# Nanobody design against a Dabb family protein

The surface covered by the binder was a mostly helical patch, with a connecting loop and a short stretch of strand, on a Dabb family protein from Eubacteriales. It mixed charged side chains with aliphatic and aromatic ones.

Target sequence: MMITHVVFFKMKSEALGKTGNENAQELAEKFQKISEKIPGVISTETGHNYNREERFYDMCLNQKFESKEALEKYLVHPLHLKVREFVFQVIDHRIVVDYEFH

Starting nanobody (VHH): QVQLVESGGGLVQAGDSLTLSCAASGRLKDFEVFGWFRQHPGKEREFVASISGPLRVTYYADSVKGRFTISRDDVKNMVYLQMNSLKPEDTAVYYCAAIGSSPSDDDGPFGYYWGQGTQVTVSS

Predicted starting complex, target first:
Amino acid sequence: MMITHVVFFKMKSEALGKTGNENAQELAEKFQKISEKIPGVISTETGHNYNREERFYDMCLNQKFESKEALEKYLVHPLHLKVREFVFQVIDHRIVVDYEFH
Amino acid sequence: QVQLVESGGGLVQAGDSLTLSCAASGRLKDFEVFGWFRQHPGKEREFVASISGPLRVTYYADSVKGRFTISRDDVKNMVYLQMNSLKPEDTAVYYCAAIGSSPSDDDGPFGYYWGQGTQVTVSS
């Protein structure tokens, strides 16, 4: 059973001397880079919400993993932990959905 | 709220072994990841080791690989760091950290639950 890992981010309007949009772009690039280096990641897609009203989240991360084990290996990987540190400096809120698929 | 309390730090000689413990107030199985980080004076916290919940997948920083071992005991709600062959460069404050399975529970710096830290000093 493969896994889909979906995360929605609400960005801080400003953090680390950059706008929310700038930080969202950097975050997307960081996820793409570590996905290339960590085994078991099938795909990584990022999307920026074109709707900018306050009630909407700002970006989406959609990743597919070979298995639950592959997702666990990703979550504890030092490269991912480093990206997670950046996440928490630049976001207000996130929500996560993980589900199995064929 | 989750509370983490580190213990086992102290002053030791180079080459000695030391075991750090981290007691969690919540159930360990409710957490996806535990880790140990350390902070040298005037530096940022650096990753030392991590362990996953269900599968016990571990990772180590290159500087400690082969010398340190992370483990967990879900019955006692404890996470351990066995440190062997200690060097003066291992001198730091060591922090236990946890990531919950709930997306709303990231209360500390960088989205971890952090302990208060325990000092390890390795003299030459």
């Amino acid at each position: 059973m493969m896994i889909t890992h979906v995360v929605f981010f609400k960005m801080k309007s400003e953090a680390l001397g950059k706008t929310g949009n700038e930080n969202a772009q950097e975050l997307a690039e960081k996820f793409q880079k570590i996905s290339e280096k960590i085994p078991g990641v099938i795909s990584t897609e990022t999307g920026h919400n074109y709707n900018r009203e306050e009630r909407f989240y700002d970006m989406c991360l959609n990743q597919k993993f070979e298995s639950k084990e592959a997702l666990e290996k990703y979550l504890v990987h030092p490269l991912h932990l480093k990206v997670r540190e950046f996440v928490f400096q630049v976001i207000d809120h996130r929500i996560v959905v993980d589900y199995e698929f064929h | 709220q989750v509370q983490l309390v580190e213990s086992g730090g102290g002053l030791v000689q180079a080459g000695d072994s030391l075991t750090l413990s981290c007691a969690a107030s919540g159930r360990l199985k409710d957490f996806e990841v535990f880790g140990w980080f350390r902070q040298h004076p005037g530096k940022e916290r650096e990753f030392v080791a991590s362990i996953s919940g269900p599968l016990r997948v571990t990772y180590y920083a290159d500087s400690v690989k082969g010398r340190f071992t992370i483990s967990r005991d879900d019955v006692k709600n404890m996470v351990y760091l066995q440190m062997n062959s200690l060097k003066p460069e291992d001198t730091a404050v060591y922090y236990c950290a946890a990531i919950g399975s709930s997306p709303s529970d990231d209360d500390g710096p960088f989205g971890y639950y952090w302990g208060q830290g325990t000092q390890v000093t390795v003299s030459s």

All structures and effects on binding described here came from computational prediction, not laboratory measurement. Numbering is sequential along each chain rather than following an antibody scheme. Each design made substitutions in the parent, meaning the best binder up to that point.

## CDR2 and CDR3 across the helical face

Applied to the starting binder, P54M+I99G+G111S was predicted to be neutral for binding. The starting nanobody could not be placed reliably on the target. In the variant, S111 lay against target F88, while M54 and G99 only grazed target E72 and R84, respectively. The starting sequence remained the parent.

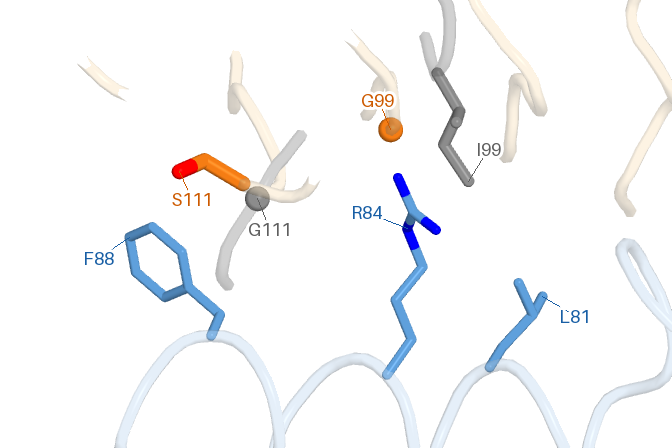
G111S and I99G near target L81, R84 and F88, with old side chains in gray, new ones in orange and target residues in blue. These views use one predicted model apiece and draw its polar contacts as dashes; some don't hold up in repeat predictions, and the text doesn't count them.

When P54N+L55Y+F110M was applied, modelled binding strengthened greatly, and this design became the parent. The nanobody now took up a defined position, yet its N54 only brushed target E72, and its Y55 and M110 made no consistent contact. These contacts did not explain the gain, and no single substitution could be credited.

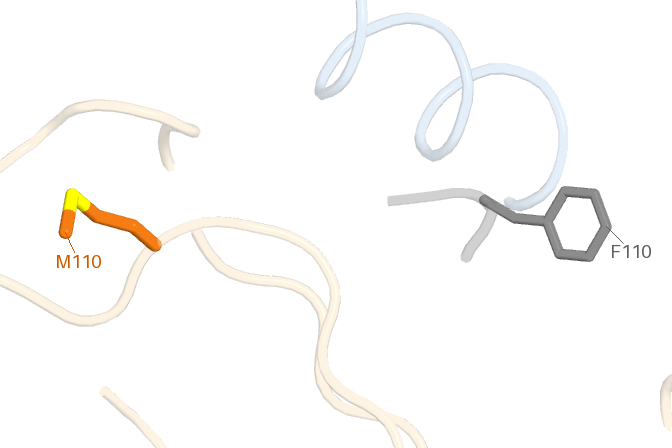
F110M, with the old binder laid onto the new pose and no target residue close enough to draw.

With S50G+S101K+Y112V, binding was expected to fall far below that of the parent. In the parent, S50 and Y112 hydrogen-bonded to the target backbone at V76 and L81, respectively, and the S101 backbone bonded to target R94. Binder Y112 also rested against target R84, E85 and F88. The variant had no reliable placement, possibly because it gave up several anchors together.

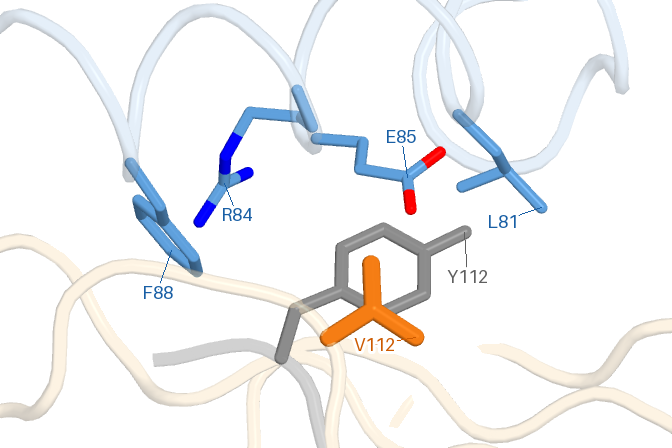
Y112V laid onto the parent's pose, beside target L81, R84, E85 and F88.

## CDR3 beside target R84 and F88

For Y112F, the prediction was improved binding, and the substitution was carried forward. Removing the hydroxyl ended the hydrogen bond to the target L81 backbone, but the ring sat against target L81, R84 and E85. Binder V33 gained contact with target L75, while binder E32 lost its salt bridge to target R94 and binder G100 its backbone bond to target R84. A less polar ring may have fitted better against the leucine and the aliphatic stems of the charged residues.

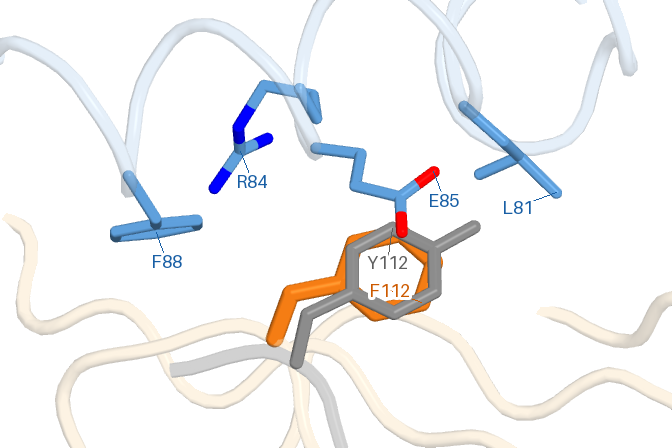
Y112F with target L81, R84, E85 and F88.

The computed verdict on S101V+D105N+G111A was destabilizing for binding. These positions touched the target lightly or not at all, before and after. Elsewhere, binder E32 regained its salt bridge to target R94 and binder I99 met target L81, but binder I99 and F112 both came away from target R84. That loss may have outweighed the gains.

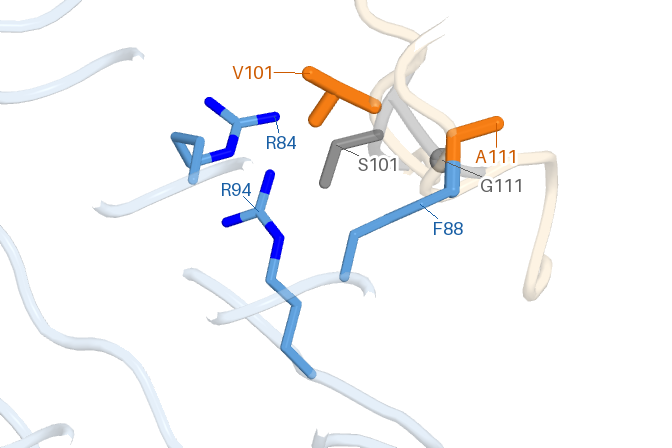
S101V and G111A near target R84, F88 and R94.

## The CDR2 backbone at target E72

S52G+R56G modified CDR2, and predicted affinity rose, making this the new parent. Binder S52 had hydrogen-bonded to target E72, whereas binder R56 had no stable partner. With both replaced by glycine, target E72 bonded to the binder backbone at N54, G56 and V57, and binder Y55 settled against target K68. Backbone NH groups are good partners for a carboxylate, and the glycines plausibly gave the loop room or flexibility to present them. Neither substitution was tried alone.

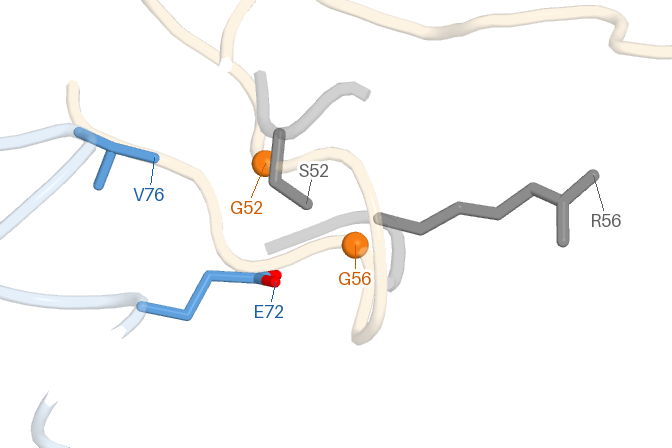
S52G and R56G beside target E72 and V76.

In this parent, V57A+G100S was predicted to be detrimental to binding. Binder A57 kept valine's backbone bond to target E72 and its contacts with target E72 and K73, and binder G53 gained a backbone bond to the same glutamate. Binder S100 lost glycine's faint contact with target F88, and binder M110 left target H93. These small shifts offered no clear explanation.

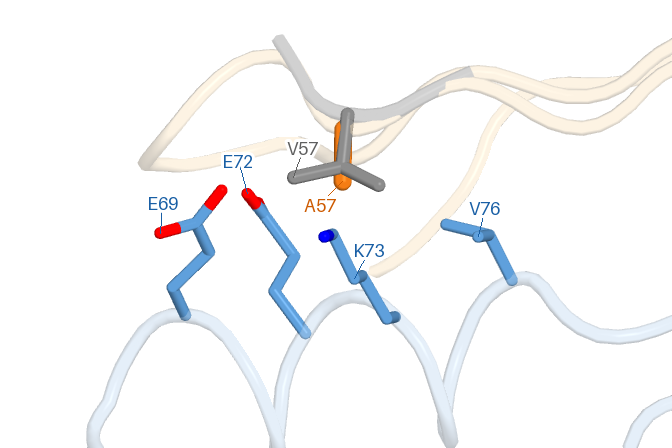
V57A with target E69, E72, K73 and V76.

## CDR3 near target R84, E85 and R94

When F112E was introduced, binding was expected to weaken. The phenylalanine had covered target R84, E85 and F88. Glutamate still reached the latter two, but brought a negative charge close to target E85. Binder I99 also lost target R84, and binder M110 lost target H93. Charge repulsion and removal of the ring were both likely contributors.

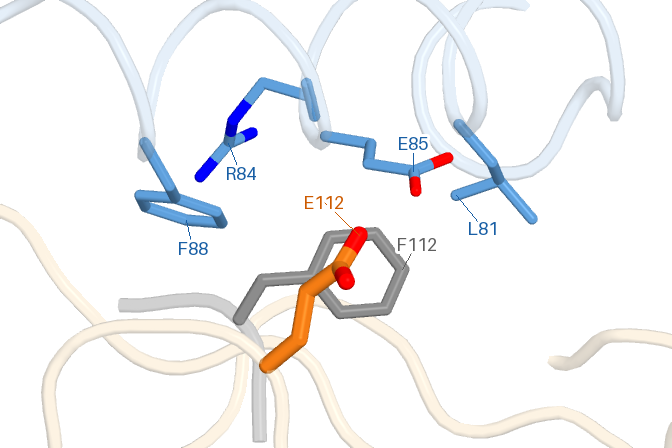
F112E among target L81, R84, E85 and F88.

With G100S alone, predicted binding stayed level with the parent, which was retained. The serine only skimmed target R84, where glycine had also skimmed target F88. Binder M110 lost target H93, perhaps offset by binder D105 hydrogen-bonding to that histidine and by a backbone bond between binder P103 and target V96.

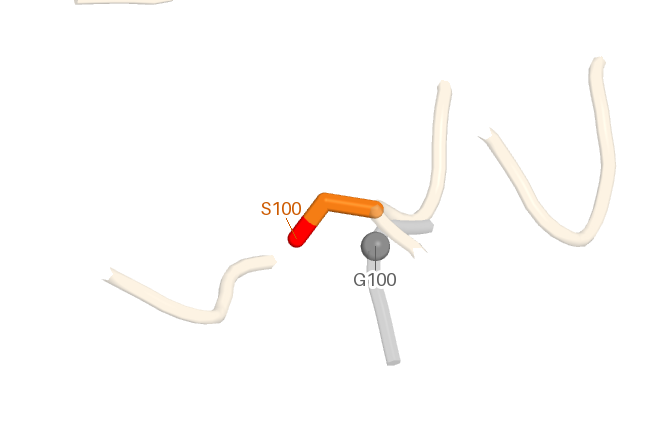
G100S, with no target residue near enough to draw.

For S101G, the prediction was unchanged binding, and the parent stayed. The position remained peripheral, trading a light touch on target R84 for one on F88 while staying near target R94. Binder I99 gained contact with target L81 and binder G100 a backbone bond to target R84, without evident benefit.

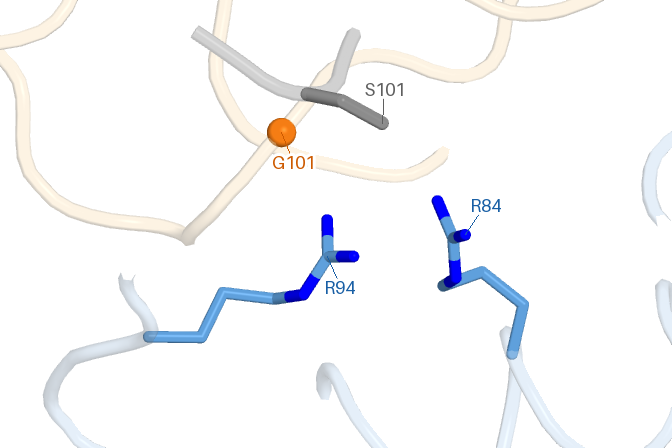
S101G near target R84 and R94.

## CDR2 along target K68 to P78

The computed verdict on G52F+Y55R+Y59P was strongly destabilizing for binding. In the parent, G52 lay just within reach of target E72 and V76, Y55 leaned on target K68 and E72, and Y59 covered target H77 and P78. The variant could not be positioned with confidence. Phenylalanine may have crowded the loop, and proline may have distorted the backbone while removing an aromatic contact, but the effects could not be separated.

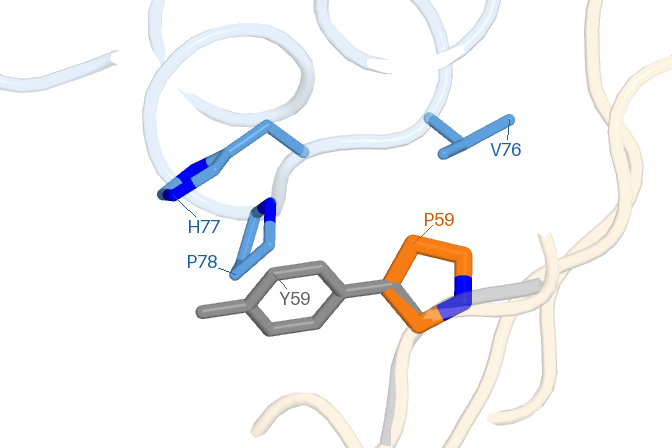
Y59P laid onto the parent's pose, beside target V76, H77 and P78.

V57A was then made alone, and modelled affinity held steady, leaving the parent in place. Alanine touched target E72 and V76 instead of E72 and K73. Binder positions 54 and 57 lost their backbone bonds to target E72, and binder E32 and V33 left target L75. In exchange, binder Y55 reached target L75 and V76, and the binder T58 backbone bonded to target K73. V57A and G100S were thus each tolerated alone, though unfavorable together.

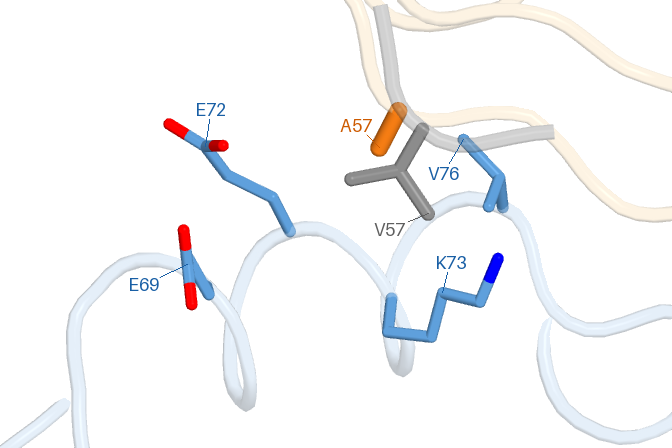
V57A beside target E69, E72, K73 and V76.

Applied to the same parent, G53R+N54L was predicted to be neutral for binding and was not kept. Binder position 53 still only grazed target E72, and binder L54 preserved the backbone bond to it, although binder M110 lost target H93. A contact made through the main chain probably explained the tolerance for a different side chain at 54.

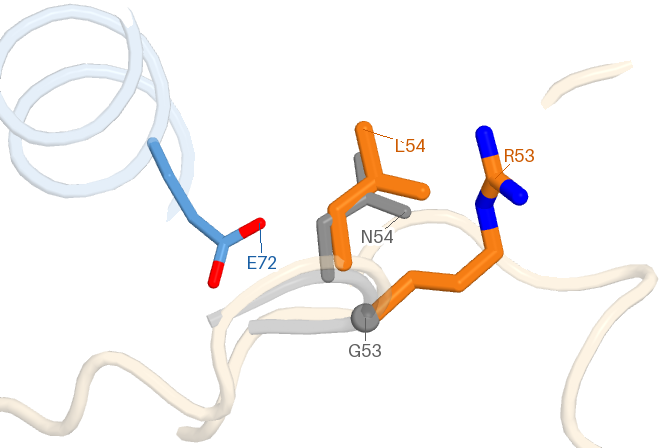
G53R and N54L with target E72.

## Target V76, L81 and their neighbors

When I99W was applied, modelled binding weakened. Isoleucine had fitted against target R84 and F88, whereas tryptophan contacted target L81 and F88. Binder F112 also lost target R84, and binder M110 lost target H93. The larger ring apparently disturbed the surrounding CDR3 packing.

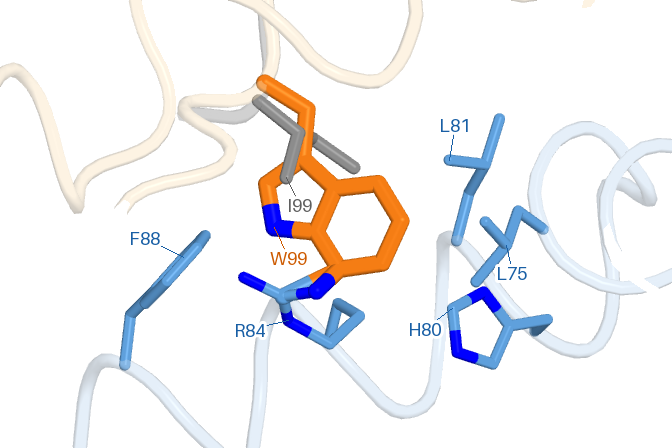
I99W with target L75, H80, L81, R84 and F88.

With E32V+G52W+G111I, binding was expected to drop sharply, and no dependable pose emerged. In the parent, E32 touched target L75 and formed a salt bridge with target R84, which valine could not do. Binder G52 had been close to target E72 and V76, and binder G111 to target F88. Bulk at position 52 was again a suspect, though again not isolated.

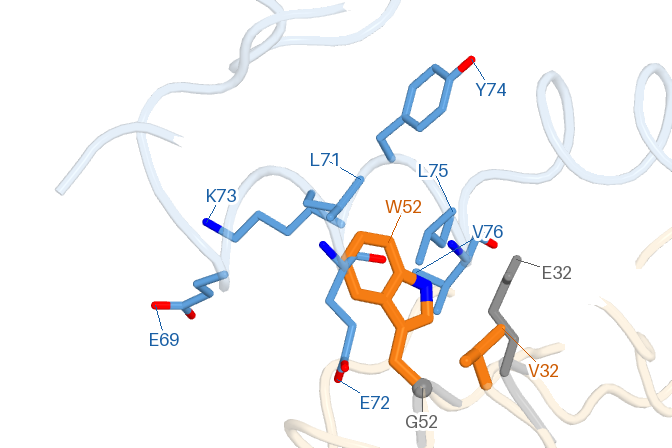
G52W and E32V laid onto the parent's pose, near target residues including E72, L75 and V76.

For S50R, the prediction was greatly weakened binding. The serine had nestled against target V76 and hydrogen-bonded to its backbone. With arginine, the binder had no reliable placement, most likely because the long, charged side chain did not fit that close approach.

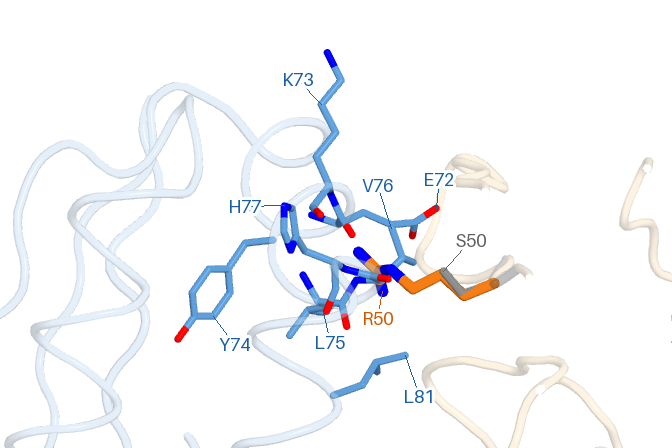
S50R laid onto the parent's pose, near target residues including L75, V76, H77 and L81.

The computed verdict on S50G+Y55R+Y59K was destabilizing for binding. Binder G50 lost serine's hold on target V76, and binder K59 lay against target V76 and P78 instead of H77 and P78. Binder R55 gave up target K68 and formed a salt bridge with target E72, while the backbone bonds from binder N54, G56 and V57 to that glutamate disappeared. The new charge pair apparently did not make up for these losses.

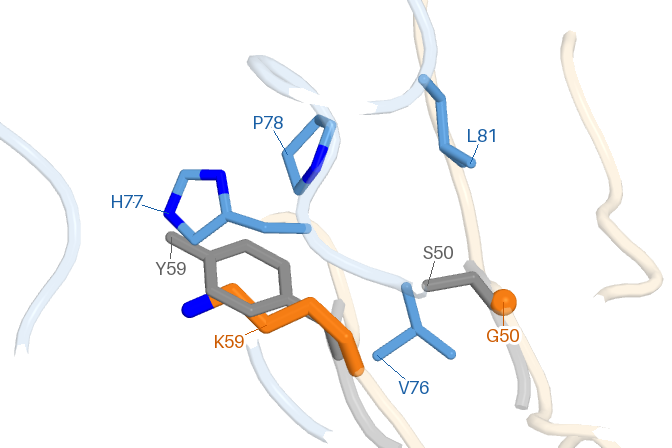
Y59K and S50G with target V76, H77, P78 and L81.

## The whole interface

The best design overall carried S52G+P54N+L55Y+R56G+F110M+Y112F. It had a confidently modelled interface and was predicted to bind far better than the start.

Final sequence: QVQLVESGGGLVQAGDSLTLSCAASGRLKDFEVFGWFRQHPGKEREFVASIGGNYGVTYYADSVKGRFTISRDDVKNMVYLQMNSLKPEDTAVYYCAAIGSSPSDDDGPMGFYWGQGTQVTVSS

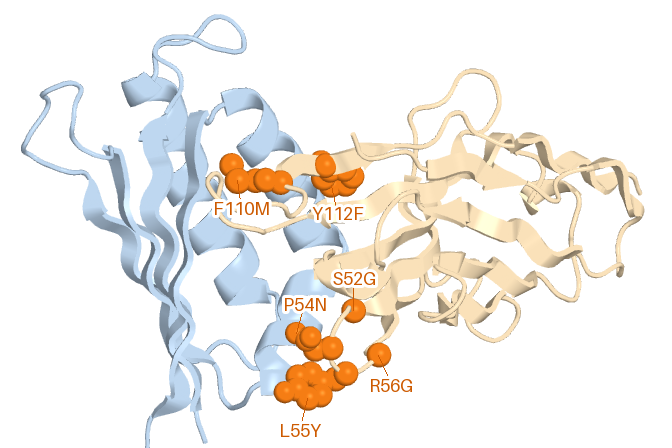
The final complex, with the target in pale blue, the binder in pale orange and side chains that differ from the start as orange spheres.

The predictions favored a CDR2 that held target E72 through the backbone of binder residues 54 to 57, with glycines at 52 and 56 and a small hydrogen-bonding serine at 50 against target V76. Aromatic binder residues Y55 and Y59 flanked this loop at target K68 and at H77 and P78. Binder V33 and F47, which were never varied, together covered target L75, V76, P78 and L81, and binder E32 paired with target R84. In CDR3, the favored side chains were hydrophobic: isoleucine rather than tryptophan at 99, and phenylalanine rather than tyrosine at 112, both against target R84 and F88. Binder M110 lay against target F88 and H93, although the histidine contact appeared dispensable.

The predictions argued against arginine at binder position 50, a negative charge beside target E85 and, less certainly, large rings at binder position 52. They favored close-fitting side chains that left the CDR2 backbone free to reach target E72.